# Editing a minibinder against a Planctomycetaceae DNA methyltransferase

A cysteine is the signature residue of this site. The target is methylated-DNA--[protein]-cysteine S-methyltransferase from Planctomycetaceae, whose family repairs DNA by taking a stray methyl group onto that cysteine.

Target sequence: MKLTTPRNLCSFETELGWMLLAGTDRQVLYLSIGNRSAEHAEQRWHESGLFEADASPVDSDWYPEARELLTAYAAGEVVELDKIVCNLPGRTPFQRDVLQLVQRIPRGEVLTYGEVAKRVGRPGAARAVGATMASNTIPLIIPCHRVVGANGRLTGFSAPRGIDMKRQLLDLEQTPTPVLF

Starting binder, 67 residues: SKEVLREILQLLFEDNVKEFVRLFREYMEQQDPKDEFSKASKEAVKNAETDDEVVDVFNSFYHYEFQ

Predicted complex (target, then binder):
Amino acid sequence: MKLTTPRNLCSFETELGWMLLAGTDRQVLYLSIGNRSAEHAEQRWHESGLFEADASPVDSDWYPEARELLTAYAAGEVVELDKIVCNLPGRTPFQRDVLQLVQRIPRGEVLTYGEVAKRVGRPGAARAVGATMASNTIPLIIPCHRVVGANGRLTGFSAPRGIDMKRQLLDLEQTPTPVLF
Amino acid sequence: SKEVLREILQLLFEDNVKEFVRLFREYMEQQDPKDEFSKASKEAVKNAETDDEVVDVFNSFYHYEFQ
Repeated sequence: MKLTTPRNLCSFETELGWMLLAGTDRQVLYLSIGNRSAEHAEQRWHESGLFEADASPVDSDWYPEARELLTAYAAGEVVELDKIVCNLPGRTPFQRDVLQLVQRIPRGEVLTYGEVAKRVGRPGAARAVGATMASNTIPLIIPCHRVVGANGRLTGFSAPRGIDMKRQLLDLEQTPTPVLF
Repeated sequence: SKEVLREILQLLFEDNVKEFVRLFREYMEQQDPKDEFSKASKEAVKNAETDDEVVDVFNSFYHYEFQ
């Protein structure tokens, strides 16, 4: 089932490539990263199949605080993205609980799929946690890259781009924090 | 299609792993992808030896398709 089209989108360049941030009323519905250009980000937006095609979003800097935090994060600055407000339409209570818990995982920390399942009160639901992470439309802000397989390994299949991005983000987060020193 | 992938995803939420593996393998067998990530994903699901390996390929492929 497709979601209602957000009213706004904003593309901006970062050290993790171009990002496209879309949402309504200062609530984020979608984020893409690693785009080669604003045009590439918009192409991926149109091709996502996530949203109804009943209206075109307005191109504007609709959530400048989120853009600033995302830009700082991409540059390796130690910032937390958990203040950015998200809207999670179409999610079951389980999926919402998982996404909300994952949003609170601090930078530089990880949980396993099984640990997330246990913390949301559903031990044994690791596969459903994995499916929730795979369907996350708001990466970084909901840091699905911080959920890993047992033994700390990156468990997603070793398809070049999927694991490369996850490793890149975890490596970025391991950089020592100048402000904290 | 992306609708089919959403239906296959639902099987993981239902913990119906047998049907999930069958349908995802069938879906990928029918694909003739042009980009390198999707080509690698098709080969990976073909070579997967366990259900969890198939699930891992699917999760990465699904994330790619909807991002």

All structures and outcomes here come from computation, with nothing measured experimentally. Each design edits the best binder so far, which I call the parent.

## 1. Position 9

The way I see it, leucine 9 to isoleucine is a predicted gain for binding. Both side chains pack from the binder's first helix onto target Ala131. Elsewhere, binder Phe13 loses target Ala128, and binder Ala44 and Val57 lose target Phe157, so the contacts don't explain the improvement. Isoleucine may simply fit the small alanine better. This design becomes the parent.

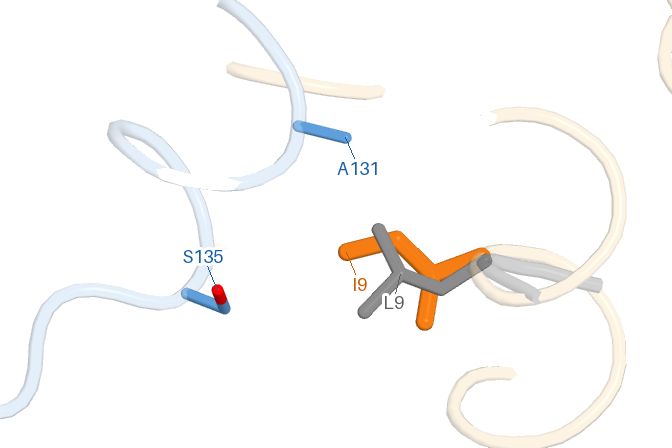
Leucine 9 to isoleucine beside target Ala131 and Ser135, with the old side chain gray, the new one orange and target residues blue. Throughout, dashed lines are the polar contacts of just the one model drawn; some don't hold up in repeat predictions, and the text doesn't count them.

## 2. Positions 13, 64 and 67

With phenylalanine 13 to histidine, tyrosine 64 to phenylalanine and glutamine 67 to leucine, interaction is predicted to be strongly disfavoured. No reliable binding arrangement emerges. In the parent, Phe13 rests on target Gln95, Ala131 and Thr132, Gln67 touches target Arg44 and Pro139, and Tyr64 has no lasting partner. A more polar ring at 13 could be costly, but the edits can't be separated.

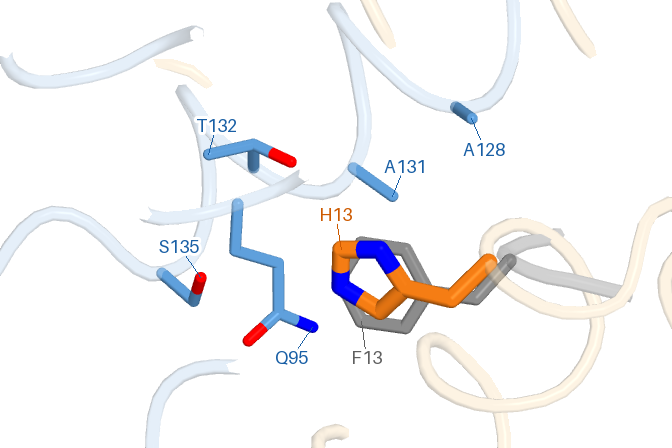
Phenylalanine 13 to histidine near target Gln95, Ala128, Ala131 and Thr132.

## 3. Positions 41, 53 and 67

Computationally, the binder carrying serine 41 to leucine, glutamate 53 to isoleucine and glutamine 67 to glutamate binds far less well than the parent. Its placement is uncertain. The parent's Ser41 only grazes target Pro160, and Glu53 has no regular contact. Extra bulk at 41 or a charge beside target Pro139 might be responsible.

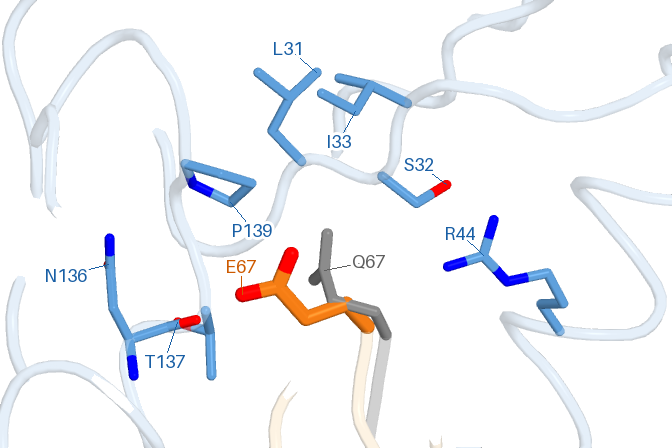
Glutamine 67 to glutamate, overlaid on the parent's pose near target Arg44, Asn136 and Pro139.

## 4. Position 63

As I read it, histidine 63 to glutamine is a non-event for predicted binding. In the binder's fourth helix, His63 hydrogen-bonds to the backbone of target Ala134. Gln63 instead lies against target Ala134 and the Gly156 to Ser158 loop, bonding to the backbone of Phe157 and Ser158. Binder Gln67 also reaches Ser158, but binder Asp15 loses its salt bridge to target Arg127. These changes may cancel, and the parent stays.

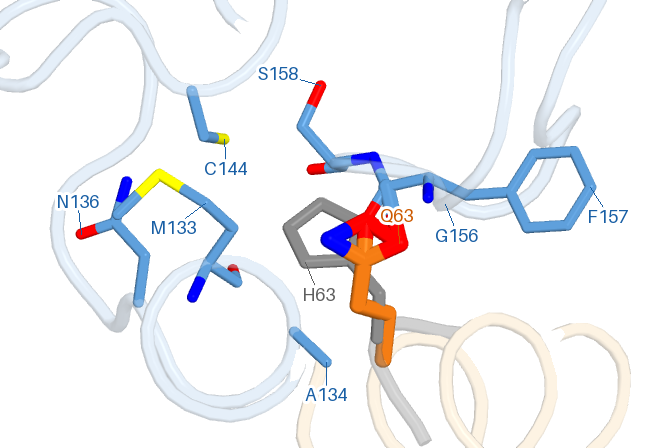
Histidine 63 to glutamine among target Ala134, Gly156, Phe157 and Ser158.

## 5. Positions 20 and 63

Under phenylalanine 20 to histidine plus histidine 63 to glutamine, interaction is expected to be favoured. Neither residue at 20, in the second helix, holds a target contact. Gln63 trades the histidine's hydrogen bond for packing on target Ala134, and binder Phe13 regains target Ala128. Since Gln63 alone was neutral, I infer an indirect effect of His20 or of the pairing. Both edits carry forward.

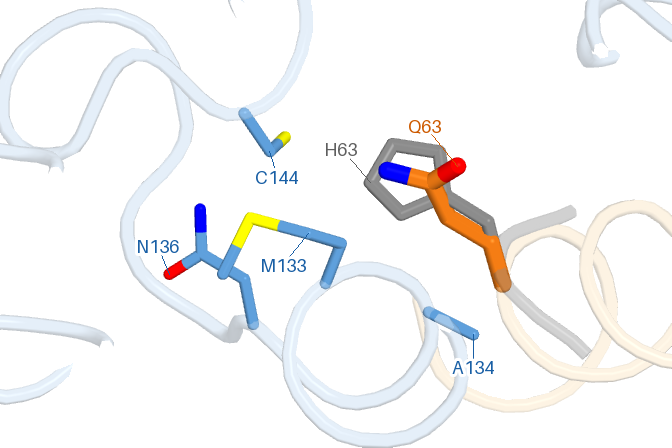
Histidine 63 to glutamine near target Met133, Ala134, Asn136 and Cys144.

## 6. Positions 64, 65 and 67

In the model, the binder with tyrosine 64 to methionine, glutamate 65 to tyrosine and glutamine 67 to threonine binds less well than the parent. Met64 finds target Arg161, while position 65 still has no partner. Thr67 keeps the backbone bond to target Arg44 and touches Ser135 and Asn136, but gives up Pro139 and the hydrogen bond to Asn136's backbone. Binder Phe66 also leaves target Leu50. Threonine may be too short here, though its effect isn't isolated.

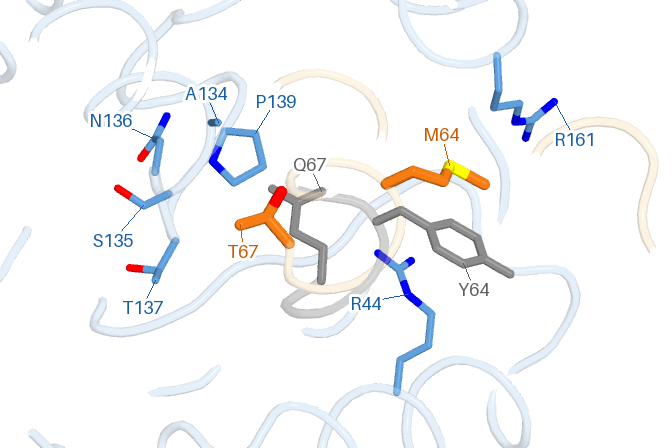
Glutamine 67 to threonine and tyrosine 64 to methionine, with target Arg44, Asn136, Pro139 and Arg161.

## 7. Position 66

To my eye, phenylalanine 66 to valine leaves predicted binding about level. The ring, at the end of the fourth helix, leans on target Leu50, which the smaller valine doesn't reach. Binder Gln67 also drops its bond to target Asn136. Apparently both contacts are dispensable here. The parent keeps Phe66.

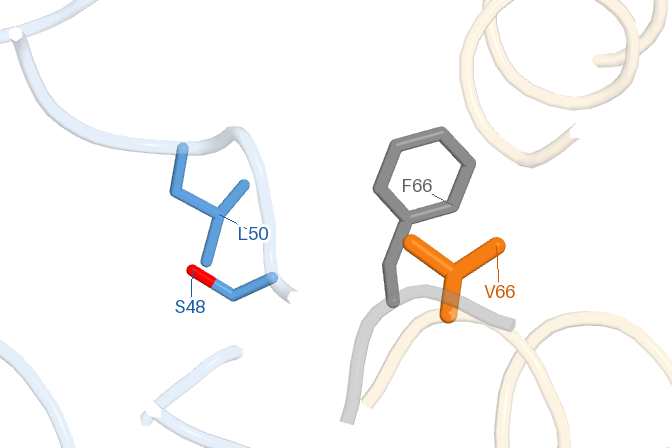
Phenylalanine 66 to valine beside target Ser48 and Leu50.

## 8. Positions 53 and 65

With glutamate 53 to lysine and glutamate 65 to aspartate, modelled interaction is heavily disfavoured. The binder finds no dependable position. Neither glutamate has a steady target partner, so the contacts offer no explanation. Lysine might repel nearby target Arg153, or aspartate might weaken the fourth helix.

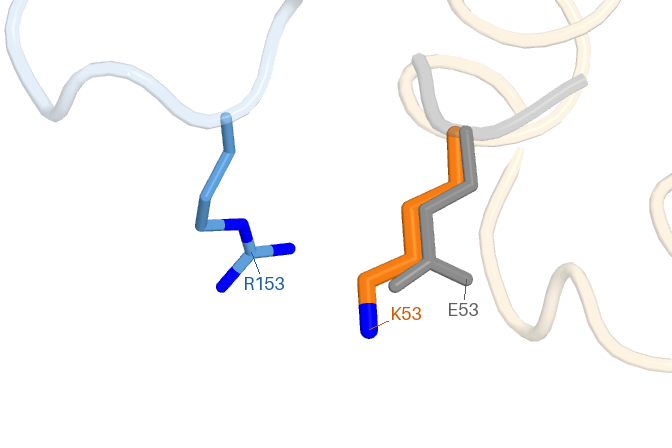
Glutamate 53 to lysine, overlaid on the parent's pose near target Arg153.

## 9. Position 12

Computationally, the binder carrying leucine 12 to tryptophan binds much worse than the parent. Leu12 sits on target Ala131, whereas the tryptophan version yields no trustworthy complex. This lone edit is informative. An alanine lets helices approach closely, and I suspect the bulky indole cannot fit between them.

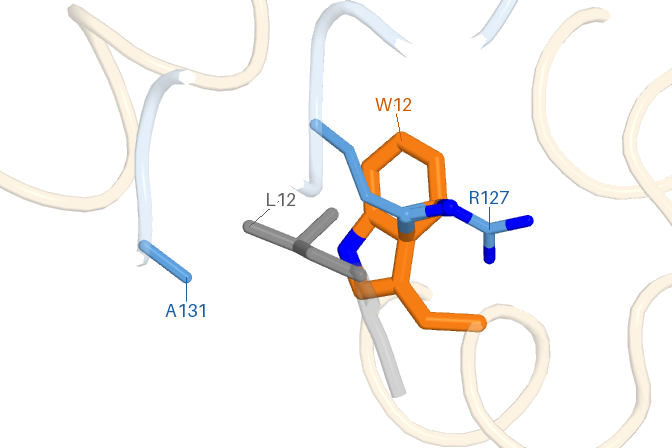
Leucine 12 to tryptophan beside target Arg127 and Ala131.

## 10. Positions 13, 37 and 67

The way I see it, phenylalanine 13 to valine, phenylalanine 37 to histidine and glutamine 67 to tyrosine add up to a large predicted loss. The docking becomes uncertain. In the parent, Phe13 covers target Gln95, Ala128, Ala131 and Thr132, Phe37 meets target Phe157 and Ala159, and Gln67 sits by target Asn136 and Pro139. Disturbing these separate patches together is plausibly too much.

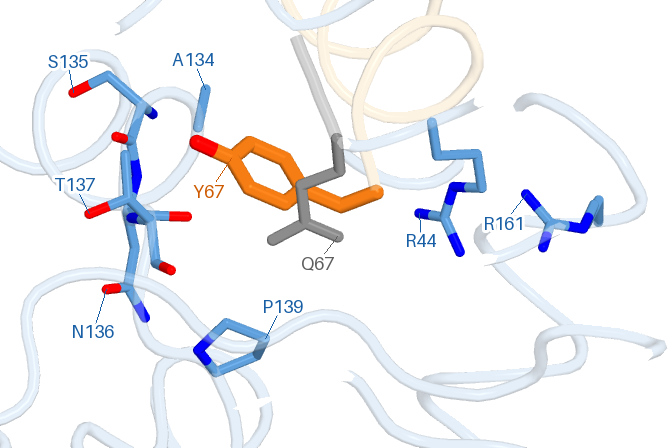
Glutamine 67 to tyrosine near target Arg44, Asn136 and Pro139.

## 11. Positions 13 and 59

Under phenylalanine 13 to asparagine and asparagine 59 to histidine, interaction is predicted to be sharply disfavoured. No convincing complex forms. Small, polar asparagine would cover the target's Ala128 and Ala131 poorly, and histidine may crowd target Ala134, where Asn59 packs. Either could account for it.

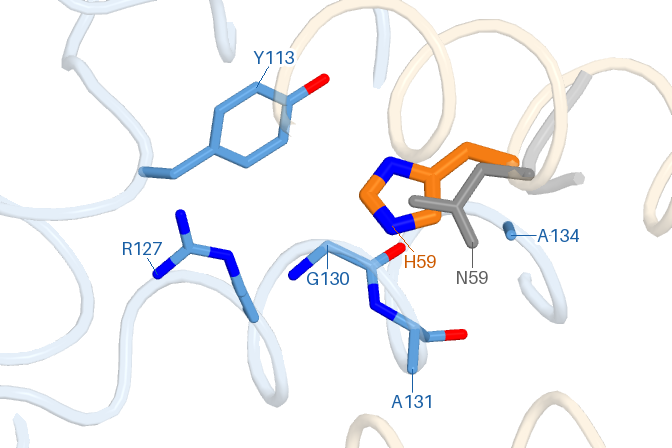
Asparagine 59 to histidine near target Gly130, Ala131 and Ala134.

## 12. Positions 2, 13 and 52

By calculation, the binder with lysine 2 to glutamate, phenylalanine 13 to tyrosine and aspartate 52 to proline binds far less favourably than the parent. Its pose is unresolved. The parent's Lys2 bonds to the backbone of target Glu47, and its Asp52 forms a salt bridge with target Arg127. Glutamate could repel the former, and proline cannot pair with the latter, so the added hydroxyl at 13 can't be judged alone.

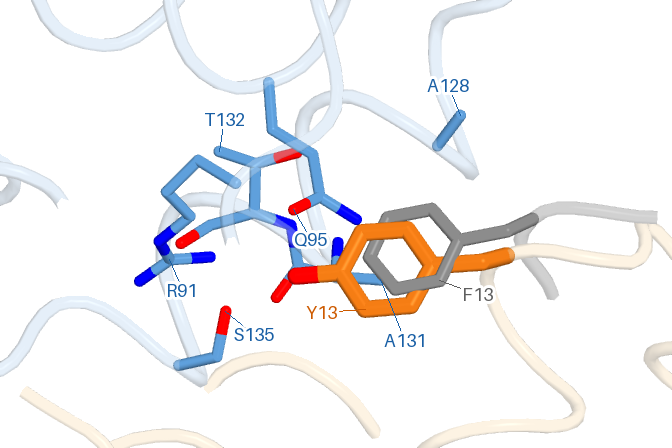
Phenylalanine 13 to tyrosine, overlaid on the parent's pose near target Gln95, Ala128, Ala131 and Thr132.

## 13. Positions 2 and 17

I read lysine 2 to tyrosine with valine 17 to leucine as a loss for predicted binding. Tyr2 swaps the bond to target Glu47's backbone for one to the target's own Lys2. Leu17 packs on target Arg127 as valine does, and binder Phe66 slips off target Leu50. Lysine's charge may suit the spot near Glu47 better, but the larger leucine could also matter.

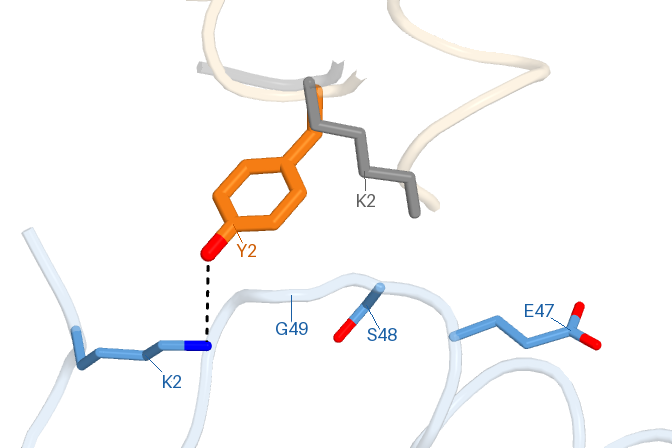
Binder lysine 2 to tyrosine near target Lys2, Glu47, Ser48 and Gly49.

## 14. Positions 13, 53 and 63

With phenylalanine 13 to asparagine, glutamate 53 to tryptophan and glutamine 63 to valine, interaction is expected to be strongly disfavoured. Again there is no credible placement. Losing the ring over target Ala128 and Ala131 is one likely cause. However, Gln63 packs on target Ala134 in the parent, and Glu53, despite lacking a partner, has also changed in other poorly performing designs.

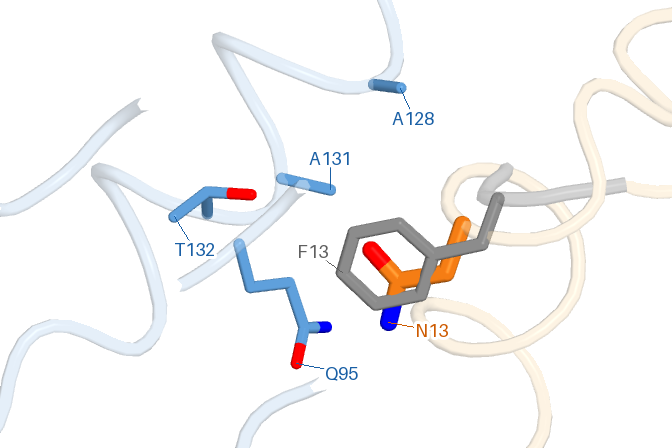
Phenylalanine 13 to asparagine beside target Gln95, Ala128, Ala131 and Thr132.

## 15. Positions 6, 63 and 64

Computationally, the binder carrying arginine 6 to lysine, glutamine 63 to tyrosine and tyrosine 64 to asparagine binds better than the parent. Lys6 only brushes target Gly49, whose backbone Arg6 hydrogen-bonds to. Position 64 has no steady contact either way. Tyr63 keeps target Ala134 and extends to Pro139. Aromatic rings pack well on proline, making this my preferred explanation, though no design isolates it. All three edits are kept.

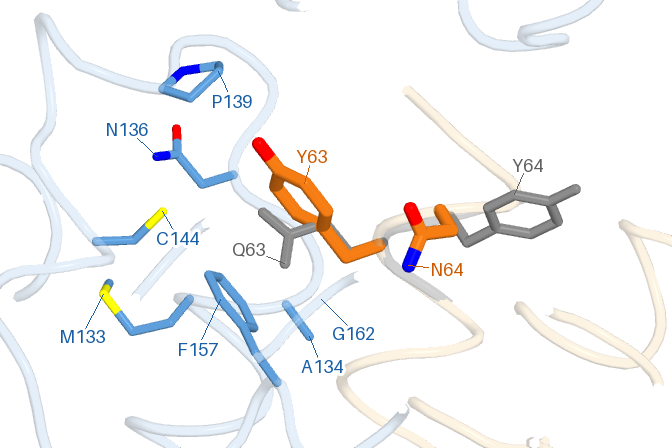
Glutamine 63 to tyrosine and tyrosine 64 to asparagine, near target Ala134, Pro139, Cys144 and Phe157.

## What this target wants

Design 15 is the overall best, with a confidently modelled interface and far better predicted binding than the start. It carries Lys6, Ile9, His20, Tyr63 and Asn64.

Final sequence: SKEVLKEIIQLLFEDNVKEHVRLFREYMEQQDPKDEFSKASKEAVKNAETDDEVVDVFNSFYYNEFQ

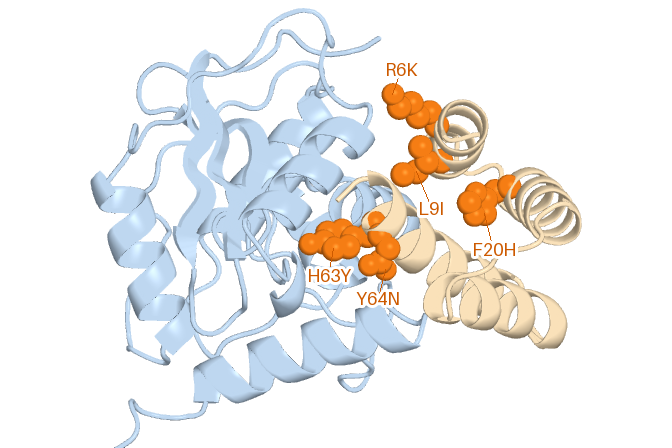
The final complex, with the target pale blue, the binder pale orange and side chains that differ from the start as orange spheres.

The predictions favour close hydrophobic packing on the target's alanine-rich helix. Binder Ile9 and Leu12 meet Ala131, while Phe13 spans Gln95, Ala128, Ala131 and Thr132. Farther along, binder Asn59, Tyr62 and Tyr63 gather around target Ala134, with the ring at 63 reaching Pro139.

Around that centre, the best model pairs acidic binder Asp15 and Asp52 with target Arg127, and rests Phe37 on target Ala159. At the ends, binder Lys2 bonds to target Glu47's backbone, and Gln67 meets target Arg44, Asn136 and Pro139. The ring at 66 appears optional.

The clearest thing to avoid is tryptophan-sized bulk at 12. The predictions also favour keeping Lys2, Phe13, Glu53 and Gln67: every design replacing one of them fares worse, although always with other edits alongside.